A binder to this site on the DUF5666 domain-containing protein from Flavobacteriales faces a problem of mixed chemistry. The strands offer nonpolar and aromatic side chains, while the neighbouring loops present glycines, cysteines, amides and charges of both signs. All structures and binding effects described here were predicted by computation, and none was measured.

Target sequence: MKYLFLLITLCCFGIGQSQESNIYSKFKTGKFSYEGNSGKVEIIRTEKKNIEIFNNGKSKLINEIKWINDSTYILTHKKSINASGCLDKGDWVKSTIIKVDGNSYTIKAISNKCGEGQTVIHKTE

Starting nanobody, numbered sequentially rather than by an antibody scheme: QVQLQESGGGLVQAGGSLRLSCAASGNLVSRSSMGWYRQAPGKEREFVAAILIGGRTRYADSVKGRFTISRDNAKNTVYLQMNSLKPEDTAVYYCASMLYNYWGQGTQVTVSS

A model of the two together, with the target as the first chain:
Amino acid sequence: MKYLFLLITLCCFGIGQSQESNIYSKFKTGKFSYEGNSGKVEIIRTEKKNIEIFNNGKSKLINEIKWINDSTYILTHKKSINASGCLDKGDWVKSTIIKVDGNSYTIKAISNKCGEGQTVIHKTE
Amino acid sequence: QVQLQESGGGLVQAGGSLRLSCAASGNLVSRSSMGWYRQAPGKEREFVAAILIGGRTRYADSVKGRFTISRDNAKNTVYLQMNSLKPEDTAVYYCASMLYNYWGQGTQVTVSS
Repeated sequence: MKYLFLLITLCCFGIGQSQESNIYSKFKTGKFSYEGNSGKVEIIRTEKKNIEIFNNGKSKLINEIKWINDSTYILTHKKSINASGCLDKGDWVKSTIIKVDGNSYTIKAISNKCGEGQTVIHKTE
Repeated sequence: QVQLQESGGGLVQAGGSLRLSCAASGNLVSRSSMGWYRQAPGKEREFVAAILIGGRTRYADSVKGRFTISRDNAKNTVYLQMNSLKPEDTAVYYCASMLYNYWGQGTQVTVSS
């Protein structure tokens, strides 16, 4: 009862409604890159999709993305185009941001099919 | 720190064979899908072969039927048997884990005509 009254008061000022960015907020969407096994990989990320593009645009990994907290997201594989990899449709990669450095972040990742890995991902747009 | 070390590269005549080895620290090989990649001068690094968790293998079309990937979990080692080698197979060969890369230093394979 007492805490409900306090929350209503904060909403009236809009301060409790302000969109407070945390250090991870800028990585939710945009364009990114990282160094992959076959060279540079570009990423187009929307609220629901994470598309990896490589091999001079000829190859794609099309994944759904879901953030399960501020620093952790799950990619669920939907389709490969001109690519040989370890993911089939429905396979997943769980990525945890373990470091933020400006427009770059380091992930530690696990997958049901690919095992484990770590890389630095750079936001380009 | 995970380390990968490739070996077994060298100079070979066309039609010949080589076997590459990739020794990993710890137990990475048994817990990960592992791949071989290669890079020729002036080209992007390209996929060659993979061995997945569970033992299924995959190959680039250019090497299918000629190359065989395998692993020995007890030795924490991945192998690439390369038969019927062609000059086009000339490259530095890299072993890697397939999720966001632990890389080796690479081993040079040169196939003379």

In the starting model, the binder's CDR3 laid Leu99 and Tyr100 against the target's strands. CDR1 and CDR2 met the target loops around Cys86 and Cys114, and framework residues gathered around the target's Asn37. Each design was made from, and compared with, the best so far, called the reference.

Replacing Ser33 in CDR1 and Leu52 in CDR2, both with Phe, was predicted to diminish binding greatly. Ser33 had hydrogen-bonded to the backbone of the target's Lys113 and Cys114, and Leu52 had rested on its Cys86. The variant could not be placed reliably. Crowding is plausible, but neither ring could be singled out.

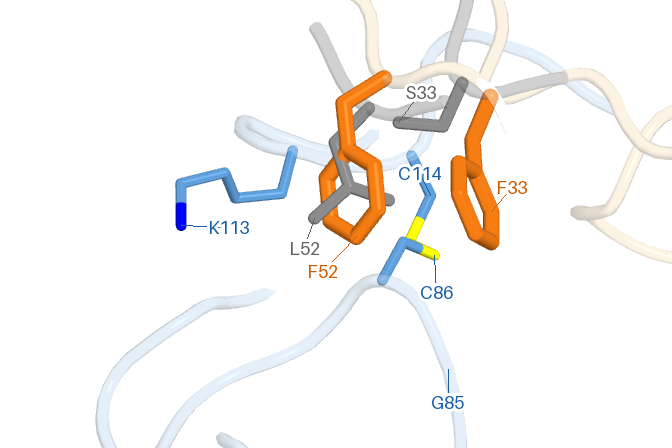
Ser33 to Phe and Leu52 to Phe near the target's Cys86, Lys113 and Cys114, with old side chains gray, new ones orange and target residues blue. In every panel, a dashed line is a polar contact in that particular model; only those that persist from model to model count as bonds in the text.

Arg58 to Lys in CDR2, together with Leu99 to Gly, gave a much poorer predicted binder. Arg58 had engaged the target's Gly85 backbone and Asp88 carboxylate, while Leu99 had covered its Val93, Ala109, Ile110, Cys114 and Glu116. No dependable pose emerged. Losing either the guanidinium group or the nonpolar bulk could have been responsible.

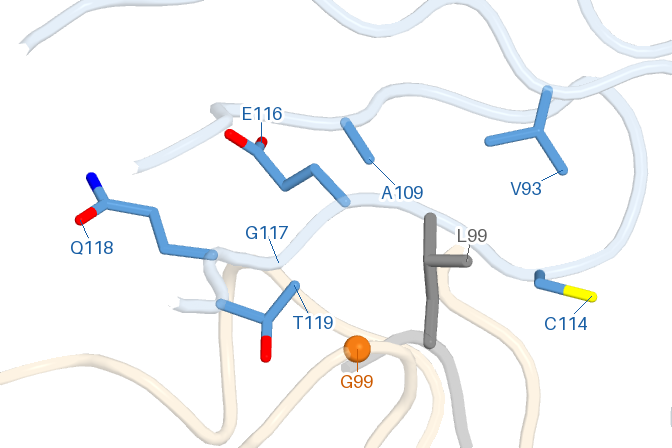
Leu99 to Gly beside the target's Val93, Ala109 and Cys114.

With Leu99 to Trp alone, predicted affinity decreased. The binding arrangement was again uncertain, but the broad indole may have been too large for the space leucine filled.

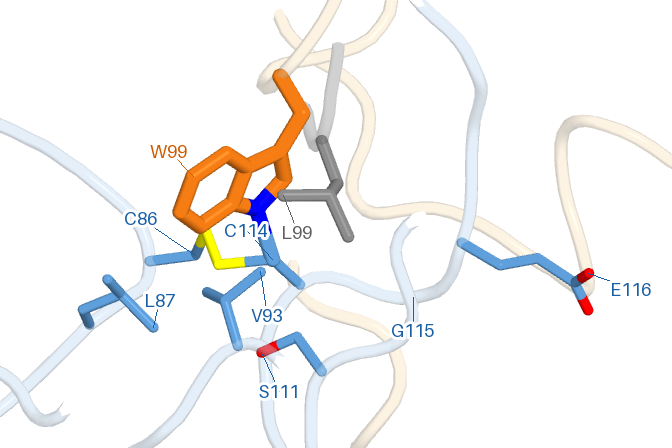
Leu99 to Trp among the target's Val93, Ser111 and Cys114.

The predicted effect of Ala96 to Leu, at the base of CDR3, was negative. Alanine had only grazed the target's Asn37, and the variant had no trustworthy pose, so the contacts left the loss unexplained.

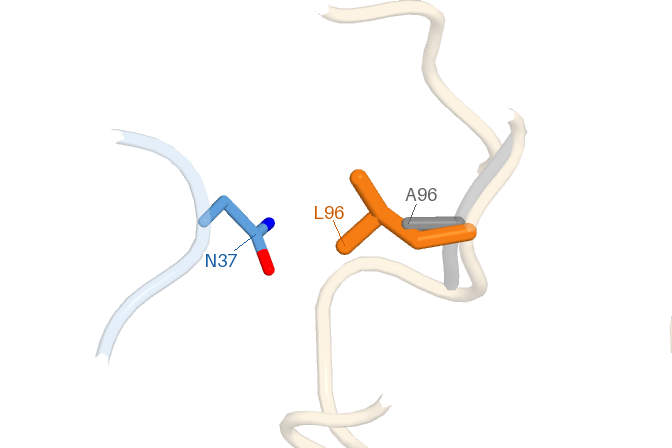
Ala96 to Leu near the target's Asn37, with the variant laid onto the earlier design's pose.

Ser32 to Arg in CDR1 was predicted to boost binding, and this design became the reference. Serine had scarcely reached the target's Cys114, Gly115 and Glu116, whereas arginine lay against Glu116. Elsewhere, the binder's Arg31 gained a backbone hydrogen bond with Glu116, its Glu44 bonded to the target's Asn56, and its Ile53 met Gly115. A long, positive side chain probably suited the acidic neighbour, although Arg32 itself formed no salt bridge.

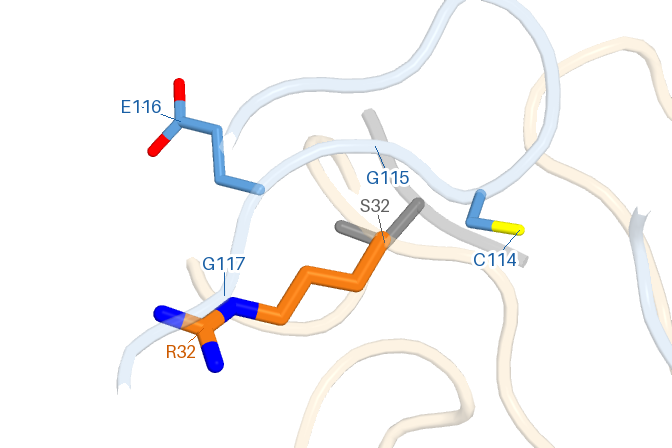
Ser32 to Arg beside the target's Gly115 and Glu116.

Changing Arg32 to Thr made a poorer predicted binder. Threonine hydrogen-bonded to the target's Cys114 backbone but gave up the packing on Glu116, and the binder's Asn101 lost its packing on the target's Gly36. The new bond apparently did not repay these losses.

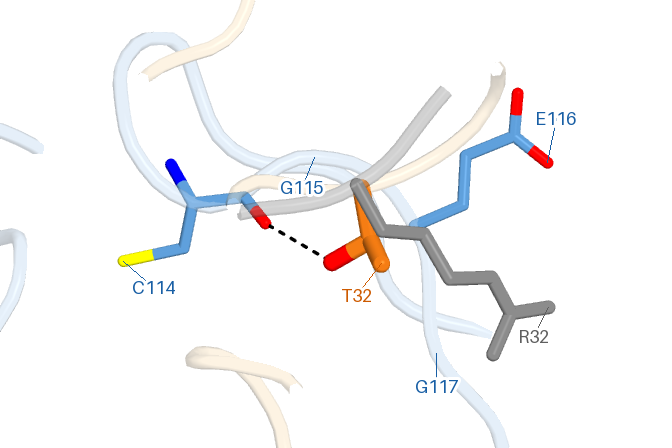
Arg32 to Thr near the target's Cys114 and Glu116.

Predicted affinity increased when Ser33 to Ala was combined with Gly54 to Asp in CDR2, and both were carried forward. Alanine surrendered the hydrogen bond to the target's Lys113 backbone but kept the packing and backbone pairing with Cys114, so the hydroxyl seemed dispensable. Position 54 made no lasting contact before or after. The contacts did not explain the gain, and neither replacement could be credited alone.

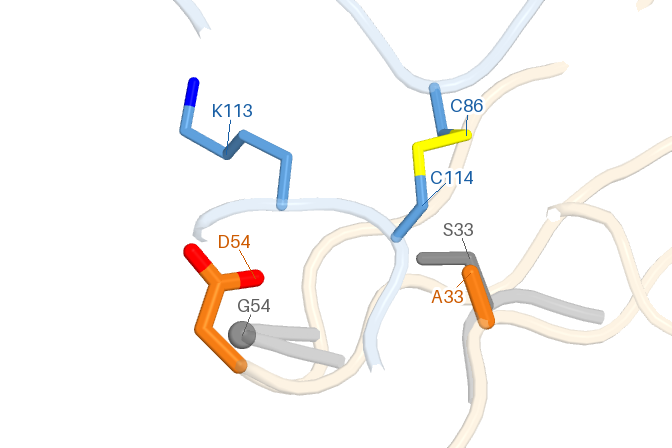
Ser33 to Ala and Gly54 to Asp, with the target's Cys86, Lys113 and Cys114.

The design carrying Leu52 to Asp was expected to be a weaker binder. Leucine's contact with the target's Cys86 disappeared, and aspartate merely brushed Lys113, though the binder's Tyr100 picked up the target's Gly117. A carboxylate, costly to strip of water, was probably a poor cover for nonpolar sulfur.

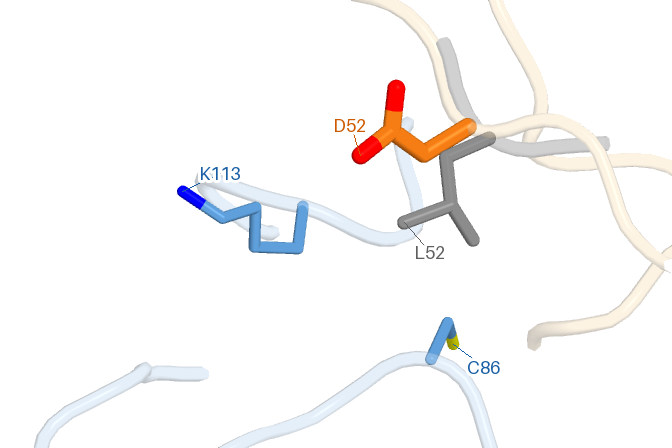
Leu52 to Asp near the target's Cys86 and Lys113.

For Leu99 to Ile, the predicted effect was negative. The isomer kept the target's Cys114 and Glu116 but lost Val93, Ala109, Ile110 and Gly117, the last now met by the binder's Tyr100. Branching closer to the backbone presumably kept it from reaching the strands, so shape seemed to matter as well as hydrophobicity.

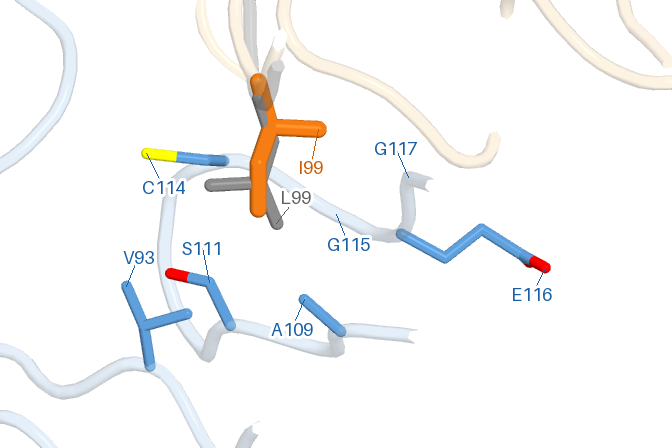
Leu99 to Ile among the target's Val93, Ala109, Cys114 and Glu116.

Arg56 to Glu in CDR2 was expected to yield a stronger binder and set a new reference. Arg56 had paired with the target's Asp88 in the starting model, but by now it sat near the like charge of Lys113. Glutamate formed a salt bridge with that lysine, most likely turning repulsion into attraction.

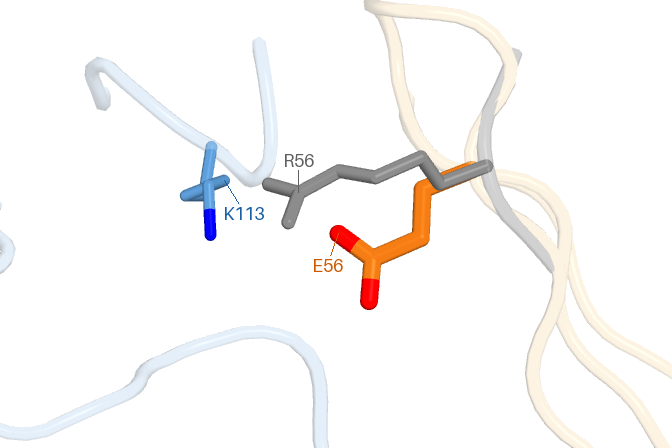
Arg56 to Glu beside the target's Lys113.

Tyr100 to Phe was predicted to diminish binding. The ring stayed on the target's Ile107, Ala109 and Thr119 and added Gly117 and Gln118, but left Tyr34. The binder's Glu44 also lost its bond to the target's Asn56, and its Leu99 lost Ile110. The hydroxyl may have helped seat the ring, though it had shown no hydrogen bond.

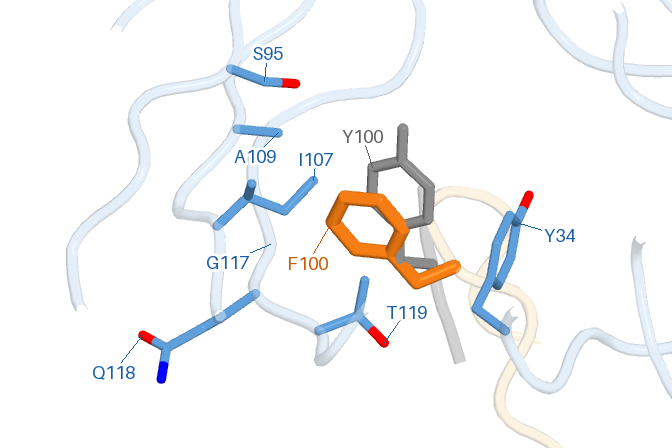
Tyr100 to Phe near the target's Tyr34, Ile107, Ala109 and Thr119.

With Tyr100 to Ile, predicted affinity decreased sharply. Isoleucine touched only the target's Gly117 and Thr119, abandoning Tyr34, Ile107 and Ala109, while the binder's Leu99 traded Gly117 for Ser111. A short, branched side chain apparently could not span the surface that tyrosine had covered.

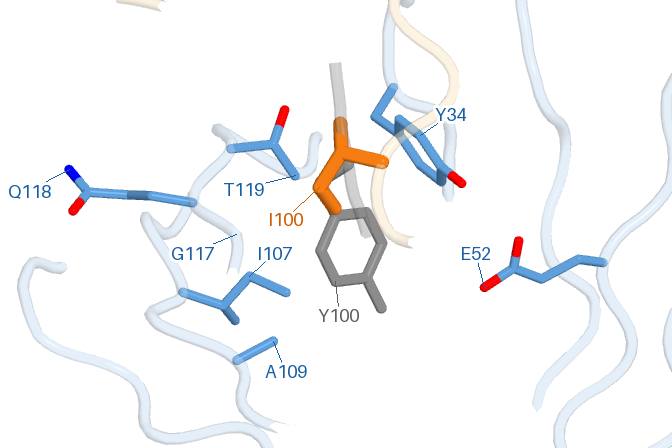
Tyr100 to Ile near the target's Tyr34, Ile107, Gly117 and Thr119.

Pairing Arg32 to Ile with Tyr100 to Leu had a strongly negative predicted effect. Ile32 still lay on the target's Glu116. Leu100 kept Tyr34, Ile107 and Thr119 and added Gly117 and Gln118, but lost Ala109, and the binder's Glu56 came near the like-charged target Asp88. The missing charge and missing ring may both have counted, but their shares could not be separated.

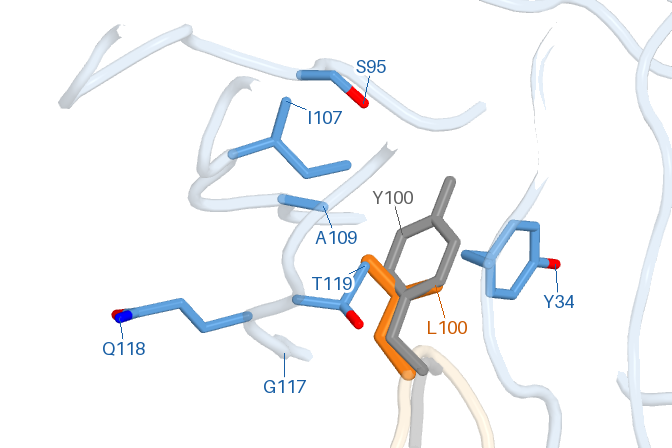
Tyr100 to Leu near the target's Tyr34, Ile107 and Ala109.

On its own, Arg32 to Val gave a poorer predicted binder. Valine also rested on the target's Glu116, so contact alone did not account for arginine's advantage. As with threonine, the loss of length or positive charge was a likely cause.

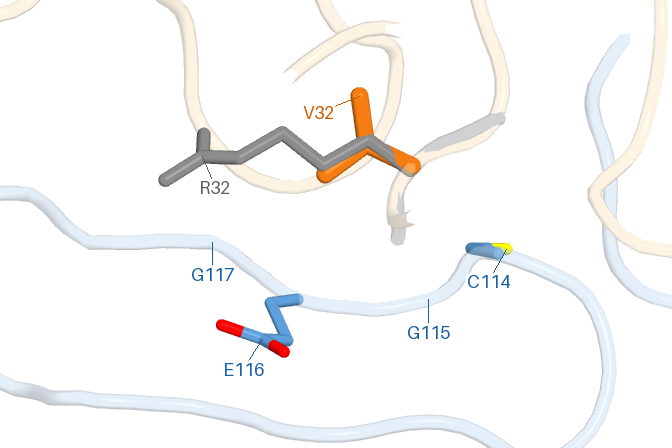
Arg32 to Val beside the target's Glu116.

Leu52 to Glu was expected to make a far weaker binder. Glutamate only skimmed the target's Gly85, Cys86 and Lys113. The binder's Arg58 moved away from Lys113 but also lost its salt bridge to the target's Asp88. Like aspartate, this acid seemed unsuited to covering Cys86, and disturbing Arg58 may have added to the cost.

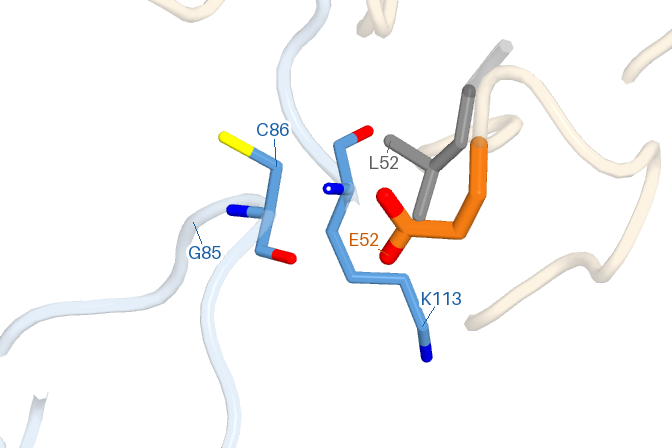
Leu52 to Glu near the target's Gly85, Cys86 and Lys113.

Together, Ile53 to Asp in CDR2 and Leu99 to Asn were predicted to diminish binding severely. Ile53 had leaned on the target's Lys113 and Gly115, and Leu99 on the patch around Val93 and Ala109. No credible pose was found. Making either contact polar could have been costly.

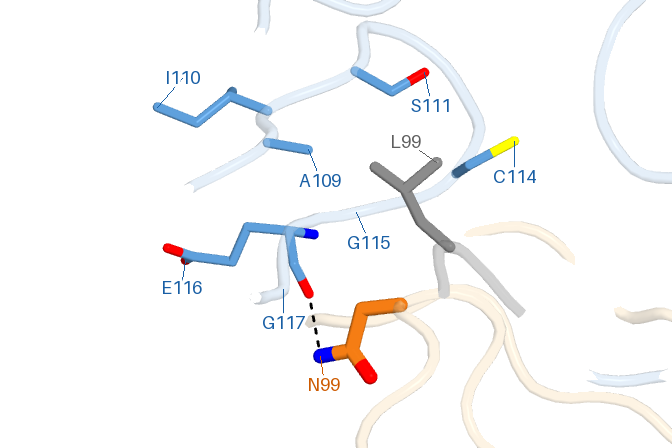
Leu99 to Asn near the target's Ala109, Ile110 and Cys114.

Asn101 to Gly in CDR3 left predicted affinity about unchanged, and the reference stood. Asparagine had hydrogen-bonded to the backbone of the target's Glu35 and Gly36, whereas glycine hardly reached Asn37. Those bonds may have been worth little more than the bonds to water they displaced.

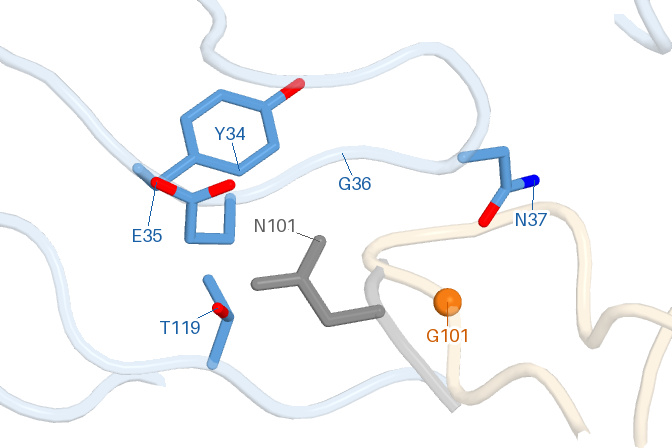
Asn101 to Gly near the target's Glu35, Gly36 and Asn37.

The best design carried Ser32 to Arg, Ser33 to Ala, Gly54 to Asp and Arg56 to Glu. It had a confidently modelled interface and was expected to be a much stronger binder than the starting nanobody.

Its sequence: QVQLQESGGGLVQAGGSLRLSCAASGNLVSRRAMGWYRQAPGKEREFVAAILIDGETRYADSVKGRFTISRDNAKNTVYLQMNSLKPEDTAVYYCASMLYNYWGQGTQVTVSS

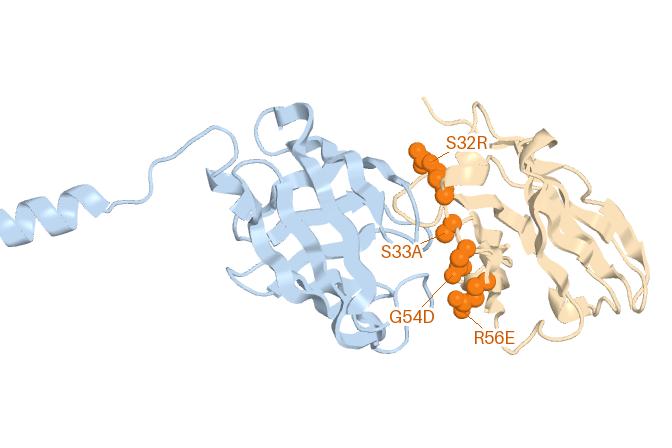
The whole final complex, with the target pale blue, the binder pale orange and side chains that differ from the start as orange spheres.

For this target, the predictions favored a closely fitted, largely nonpolar core: binder Leu99 on the target's Val93 and Ala109, Tyr100 across its Tyr34, Ile107 and Thr119, and Leu52 on its Cys86. Around that core they favored complementary charges, with binder Arg32 beside Glu116 and Glu56 opposite Lys113. Arg58 bridging to the target's Asp88, Ile53 against its Gly115 and a small residue at 33 beside its Cys114 belonged to the best design, but were never varied alone. The Asn101 side chain appeared optional. The predictions argued against acids at binder position 52, short branched residues at 32, leucine at 96, a larger or differently branched residue at 99, and giving up either the ring or the hydroxyl of Tyr100.